# Mutating a minibinder against a coil-containing phage protein

The target, a coil-containing protein from unclassified Caudoviricetes, or possibly one domain of it: MTKHRHYDLIVAKAANMDLVVFIKLGDQWQVTGCHDNQVINIASHYDYFLCLHQHKEACLHWLKGGEIECLEGGTWLPFRRSHEWKKEAAVMNPTTKIRIKPKKEKRWIAYNRTTGSTYGTFDTKEVCEGYHPEHQHIEIEAEV

The starting design, an 80-residue minibinder: SAFEAAARAILRIMEKLTPEERAEAERILAGLGNDPPKEDVERLVEILARRGGISKDRAAQFVLQIFENGTPAFEEVRNQ

A model of the two together, with the target as the first chain:
Amino acid sequence: MTKHRHYDLIVAKAANMDLVVFIKLGDQWQVTGCHDNQVINIASHYDYFLCLHQHKEACLHWLKGGEIECLEGGTWLPFRRSHEWKKEAAVMNPTTKIRIKPKKEKRWIAYNRTTGSTYGTFDTKEVCEGYHPEHQHIEIEAEV
Amino acid sequence: SAFEAAARAILRIMEKLTPEERAEAERILAGLGNDPPKEDVERLVEILARRGGISKDRAAQFVLQIFENGTPAFEEVRNQ
Repeated sequence: MTKHRHYDLIVAKAANMDLVVFIKLGDQWQVTGCHDNQVINIASHYDYFLCLHQHKEACLHWLKGGEIECLEGGTWLPFRRSHEWKKEAAVMNPTTKIRIKPKKEKRWIAYNRTTGSTYGTFDTKEVCEGYHPEHQHIEIEAEV
Repeated sequence: SAFEAAARAILRIMEKLTPEERAEAERILAGLGNDPPKEDVERLVEILARRGGISKDRAAQFVLQIFENGTPAFEEVRNQ
């Protein structure tokens, strides 16, 4: 007897009906509606993915080709895995910390060398200089 | 509802299809409740996206609504 292609996924879902199920339809990942707690309808010829509800948004972003990060030893690292689901996946673990990668842009601050005060952020050097012409003007990388 | 909106969106796009595209889309839609091949679903999503002027992601979202709610519910919307 051969196991269902998605045997481990079906078992995991049966053990926790709150798990989020994703299906790949027409090369596009979608969240399935969990319409019925009593029925698991997983077909062998489709691709599926599973995650804990707490990871739903980051997981969907990642399945759709977006970038996410995972916290490893105090550092946010790129999450680089195939979209093939495995029962050991990080998104099956409630202690996993994942996030959608923050967007970073170049910004400007003004710095008063005398007082140590900072002002900002500003979109351009010219705007920064306009508000604080007498301060030092410093380019930074900021999360937006 | 999200299902009713998706069904009506699909029906509006189908009015824009060529006869060949419409025949293909109708065949695939009729088979959604009968475990359709991945290639048929991919083709339907492509037709809807192209003729509807929407992303493949959005078209797939509409198709998923039919897939989950069933073809009888879709036919009820069509017959209104």

The site is a patch of strands and neighbouring loops. The binder's loop residues D35 and P36 meet target H45 and Y46, while its helix 3 crosses target L25, G26, Y46 and D47. Its helix 4 runs along target Q28, Q30 and T32, with a salt bridge to target K64.

All structures and effects here are computed predictions, and real binding may differ. Each variant is made from, and compared with, the best design so far, called the reference. Mutations always refer to the binder.

1. Under D35Y, predicted affinity drops sharply. Binder D35 hydrogen-bonds to target H45 and rests against it, whereas the tyrosine variant cannot be placed reliably, leaving no new contacts to explain the loss. The starting design remains the reference.

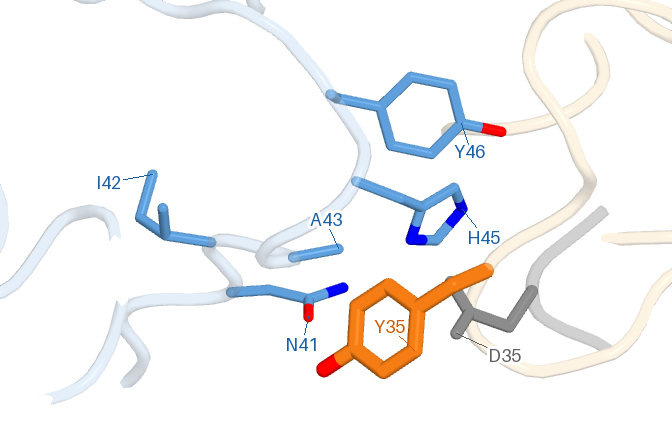
D35Y laid onto the earlier pose near target N41, H45 and Y46, with the old side chain gray, the new one orange and target residues blue. Throughout, dashed lines are the polar contacts of just the one model drawn; some don't hold up in repeat predictions, and the text doesn't count them.

2. Given D35P, P36S and K38L, the variant is expected to roughly equal the reference. The original residues engage target H45, Y46 and D47, but the variant docks differently, with a backbone hydrogen bond from S36 to target A15 and L38 against target V11. The tie therefore says little about what the original site tolerates, and the mutations are dropped.

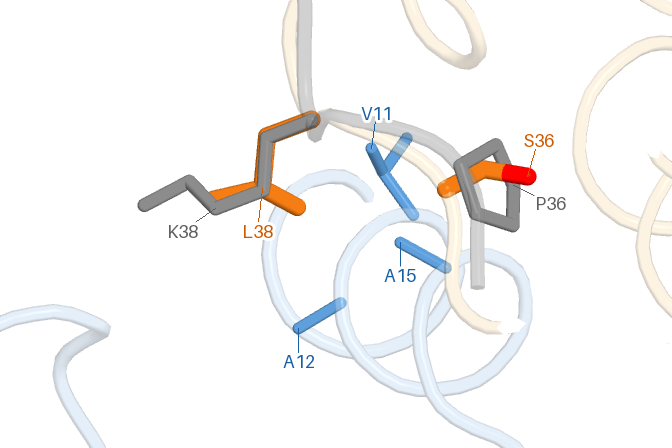
K38L and P36S near target V11, A12 and A15, with the old binder laid onto the new pose.

3. Computed binding strength with Q61H and F67M is higher than for the reference. Binder position 61 only grazes target Q30, before and after. M67 lies against target L25 where F67 lay against Y46, and binder L64 gains target I23. Flexible methionine may let helix 4 settle better on this hydrophobic patch, although neither mutation is tested alone. Both are carried forward.

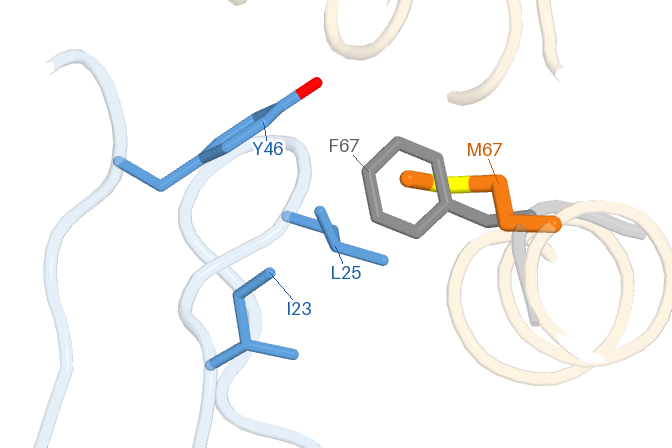
F67M beside target I23, L25 and Y46.

4. If P36A, K38M and V41E are introduced, the target is predicted to find the binder a much looser partner. A36 loses proline's backbone hydrogen bonds to target H45 and Y46, and M38 cannot form the salt bridge to target D47. E41 gains a hydrogen bond to target Y46 but puts a charge against L25. A slacker loop and a partly buried carboxylate could both contribute. The reference stands.

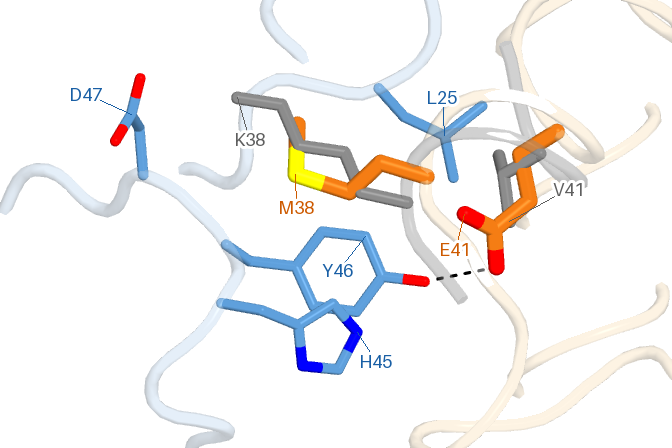
V41E and K38M among target L25, H45, Y46 and D47.

5. Modelling suggests that D57Y, L64W and E68T severely hinder recognition. In the reference, D57 bonds to target Q30 and K64, L64 nestles among target I23, L25, Q30 and T32, and E68 hydrogen-bonds to target T32 and G33. No dependable binding mode emerges for the variant, plausibly because so much of helix 4's binding face changes at once. None is kept.

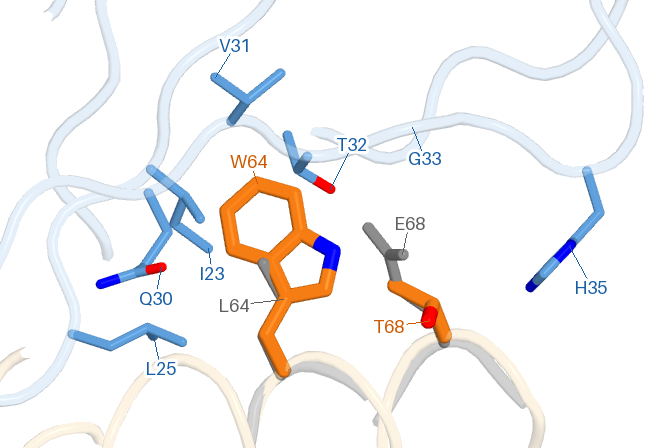
L64W and E68T laid onto the earlier pose near target I23, L25, Q30, T32 and G33.

6. The binder with K38E and E68Y is expected to bind far less avidly than the reference. It moves to another surface, where E38 hydrogen-bonds to target S117 and Y68 to target T118. At the original site, E38 would face the like charge of target D47, and Y68 would lack the carboxylate that engages target T32 and G33. Either could drive the move, and both are discarded.

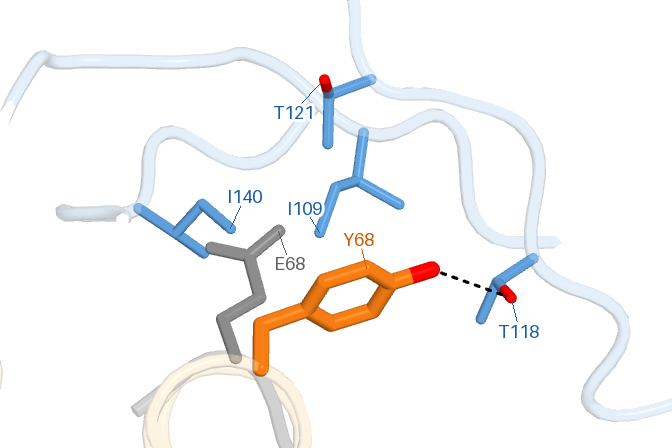
E68Y near target I109, T118, T121 and I140, with the old binder laid onto the new pose.

7. Under D35S, E42R and N69F, modelled affinity falls steeply. Binder E42 sits near target D27, so arginine might have relieved a repulsion. Instead the binder relocates, giving up D35's bond to target H45 and placing R42 near another positive charge, target K87. Position 69, previously without a stable partner, meets target V39, so an exposed phenylalanine may encourage this other pose. The reference is unchanged.

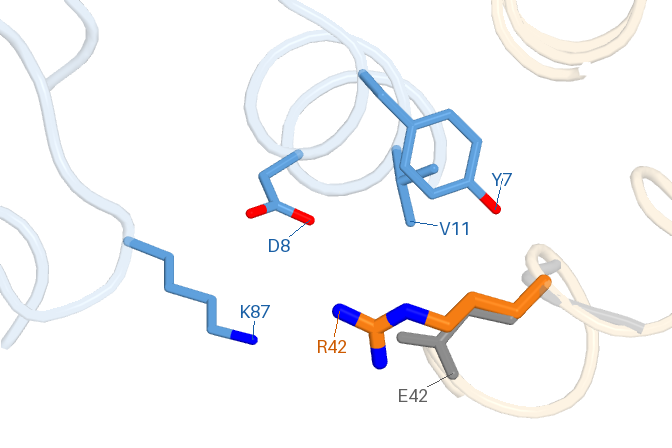
E42R near target Y7, D8, V11 and K87, with the old binder laid onto the new pose.

8. Given V45I, the variant is expected to surpass the reference. Binder V45 has no lasting target contact in the reference, while isoleucine, one carbon larger, reaches target L25. Binder D57 also gains a backbone hydrogen bond to target Q28, though K38 loses its salt bridge to target D47. Fuller hydrophobic packing is the likely benefit, and I45 is carried forward.

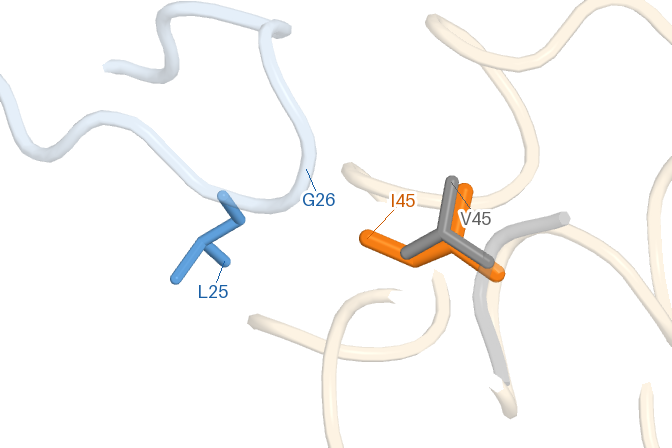
V45I beside target L25 and G26.

9. Predicted binding strength with D35N, A60L and H61Q is far lower than for the reference. Each new residue finds contacts: N35 with target H45, L60 with L25, Q28 and Q30, and Q61 with Q30. But the binder shifts, D57 loses its backbone bonds to target Q28 and Q30, and L64 leaves target L25. Leucine in alanine's small space may wedge helix 4 off the strand. The variant is set aside.

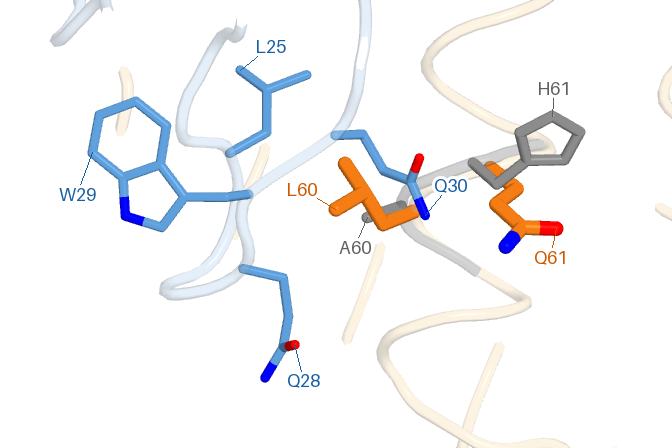
A60L and H61Q beside target L25, Q28, W29 and Q30.

10. With E68L built in, the binder is predicted to be a looser partner. Leucine still touches target T32 but cannot make glutamate's hydrogen bond to the backbone of target G33. This edge of the site seems to reward a hydrogen-bond acceptor, and E68 stays.

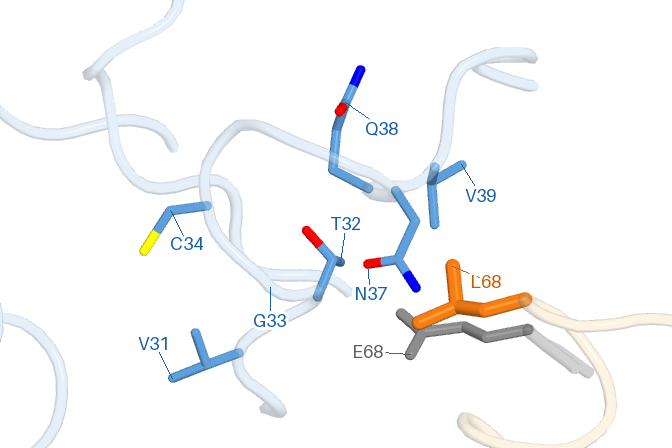
E68L beside target T32, G33 and C34.

11. Modelling suggests that M67F and E68D hinder recognition. D68 hydrogen-bonds to target T32 and G33, while F67 trades target L25 for Y46. The pose slips and binder L64 loses target I23, reversing a gain from variant 3. That fits a preference for methionine at 67, though the shorter acid may also pull on the helix. Neither is retained.

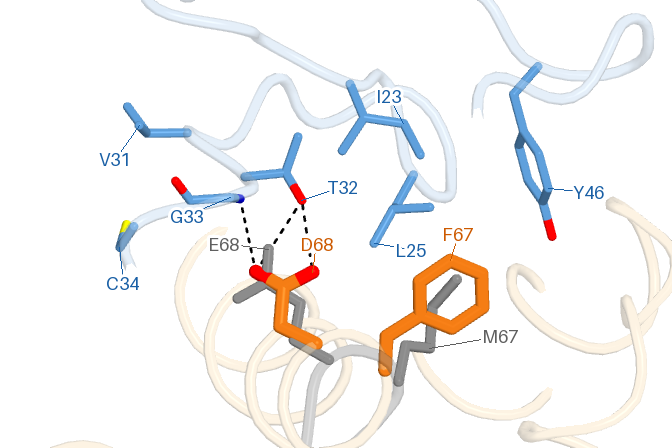
E68D and M67F among target I23, L25, T32, G33 and Y46.

12. The binder with D35Y, D57F and E68L is expected to bind less avidly than the reference. It docks elsewhere, with Y35 at target N16 and D18, F57 at H4 and I10, and L68 at M17, Q38 and I40. Losing the acids that bond to target Q30, K64 and G33 probably frees helix 4 from its register. The reference holds.

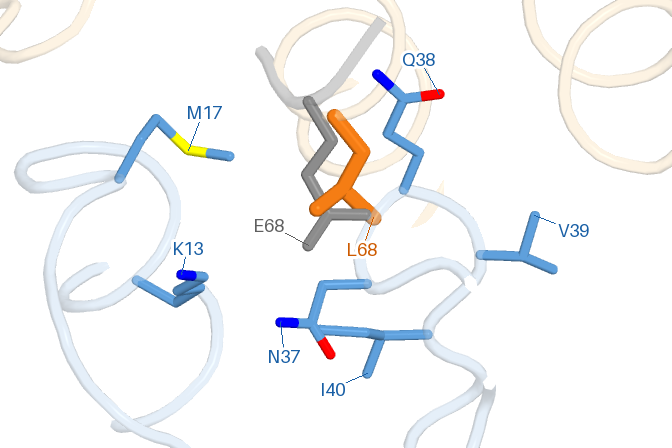
E68L near target M17, Q38 and I40, with the old binder laid onto the new pose.

13. Under D35Y, V41S and E42N, predicted affinity rises. Where D35 only brushes the target in the reference, Y35 lies across target N41, A43 and Y46, hydrogen-bonding to N41 and, through its backbone, to H45. S41 exchanges packing against target L25 for a hydrogen bond to Y46. N42 removes the negative charge near target D27 and bonds to the G26 backbone, and binder K38 regains its salt bridge. D35Y alone fares badly in variant 1, so its value apparently depends on these companions or on earlier mutations. All three are carried forward.

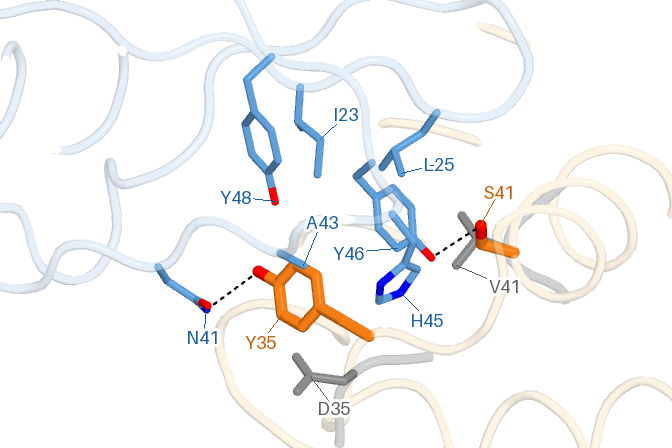
D35Y and V41S among target L25, N41, A43, H45 and Y46.

14. Given S41L, the variant is expected to about match the reference. Leucine replaces serine's hydrogen bond to target Y46 with nonpolar contact to L25 and Y46, seemingly an even exchange. S41 stays.

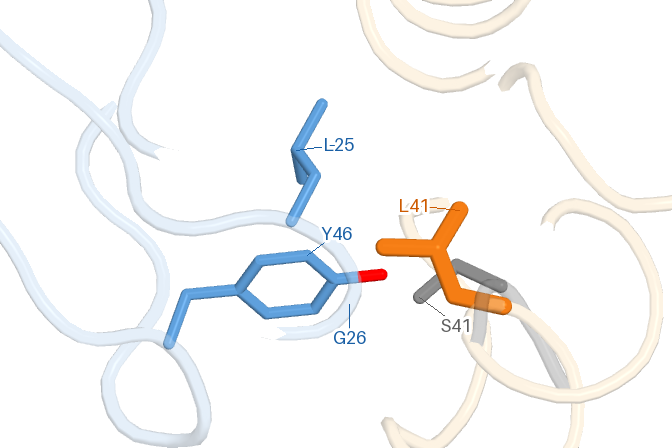
S41L beside target L25, G26 and Y46.

15. Computed binding strength with K38L and S41F is much lower than for the reference. L38 keeps target Y46 but loses H45 and the D47 salt bridge. F41 sits against target L25 and Y46, while binder M67 loses its hold on L25. The ring may crowd that patch, but its effect cannot be separated from the loss of lysine. Both are dropped.

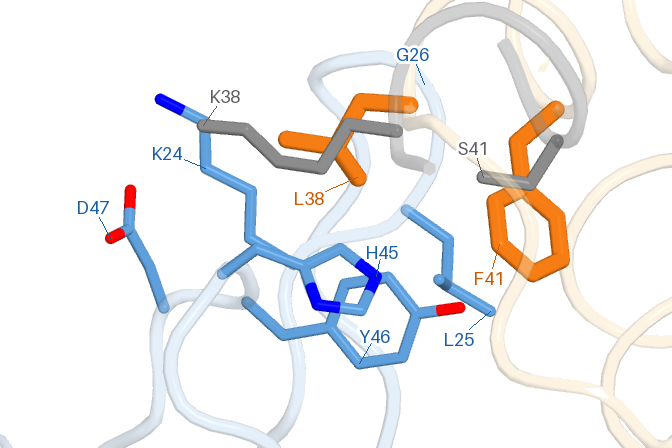
K38L and S41F among target L25, H45, Y46 and D47.

16. If Y35I is introduced, the binder is predicted to become a looser partner. Isoleucine still covers target N41, A43 and Y46, but the hydrogen bonds to N41 and H45 disappear. So do binder K38's salt bridge and M67's contact with target Y46. In this background, packing alone seems unable to replace tyrosine, and Y35 stays.

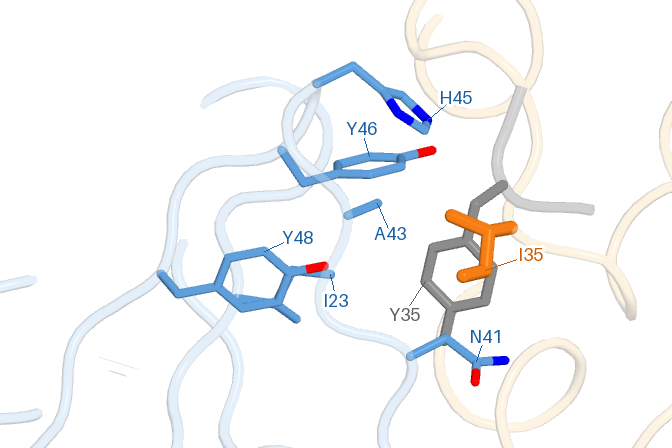
Y35I beside target N41, A43, H45 and Y46.

The best design is variant 13, which carries D35Y, V41S, E42N, V45I, Q61H and F67M. It is predicted to bind far better than the start, through a confidently modelled interface.

Its sequence: SAFEAAARAILRIMEKLTPEERAEAERILAGLGNYPPKEDSNRLIEILARRGGISKDRAAHFVLQIMENGTPAFEEVRNQ

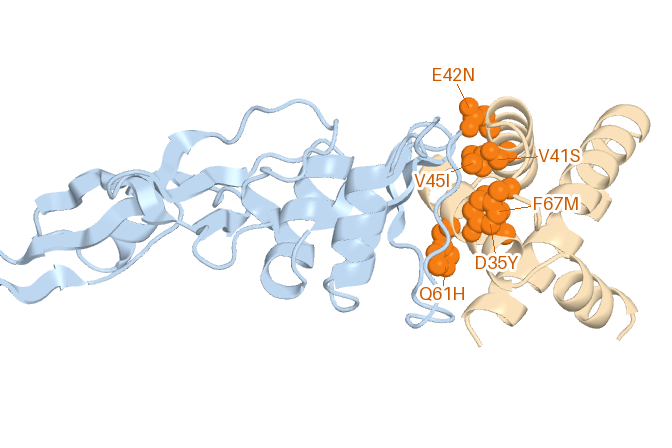
The final complex, with the target pale blue, the binder pale orange and side chains that differ from the start as orange spheres.

Against this target, the predictions favor a hydrophobic centre with polar anchors around it. Binder I45, L64 and M67 cover target L25, with L64 also reaching I23 and M67 reaching Y46. Helix 4 does best with a small A60 against the strand and an acid on either side: D57 for target Q30 and K64, and E68 for target T32 and G33.

Around target Y46, the predictions favor binder Y35 for both packing and hydrogen bonds, though only alongside the other retained mutations. They also favor P36 for its backbone bonds, a positive K38 facing target D47, and a neutral, polar N42 at target G26. Binder position 41 accepts serine or leucine. They argue against a nonpolar residue at 68 and, less certainly because those mutations come in groups, against extra bulk at 60 or 64, phenylalanine at 67, glutamate or phenylalanine at 41, and replacing the charges at 38 and 57.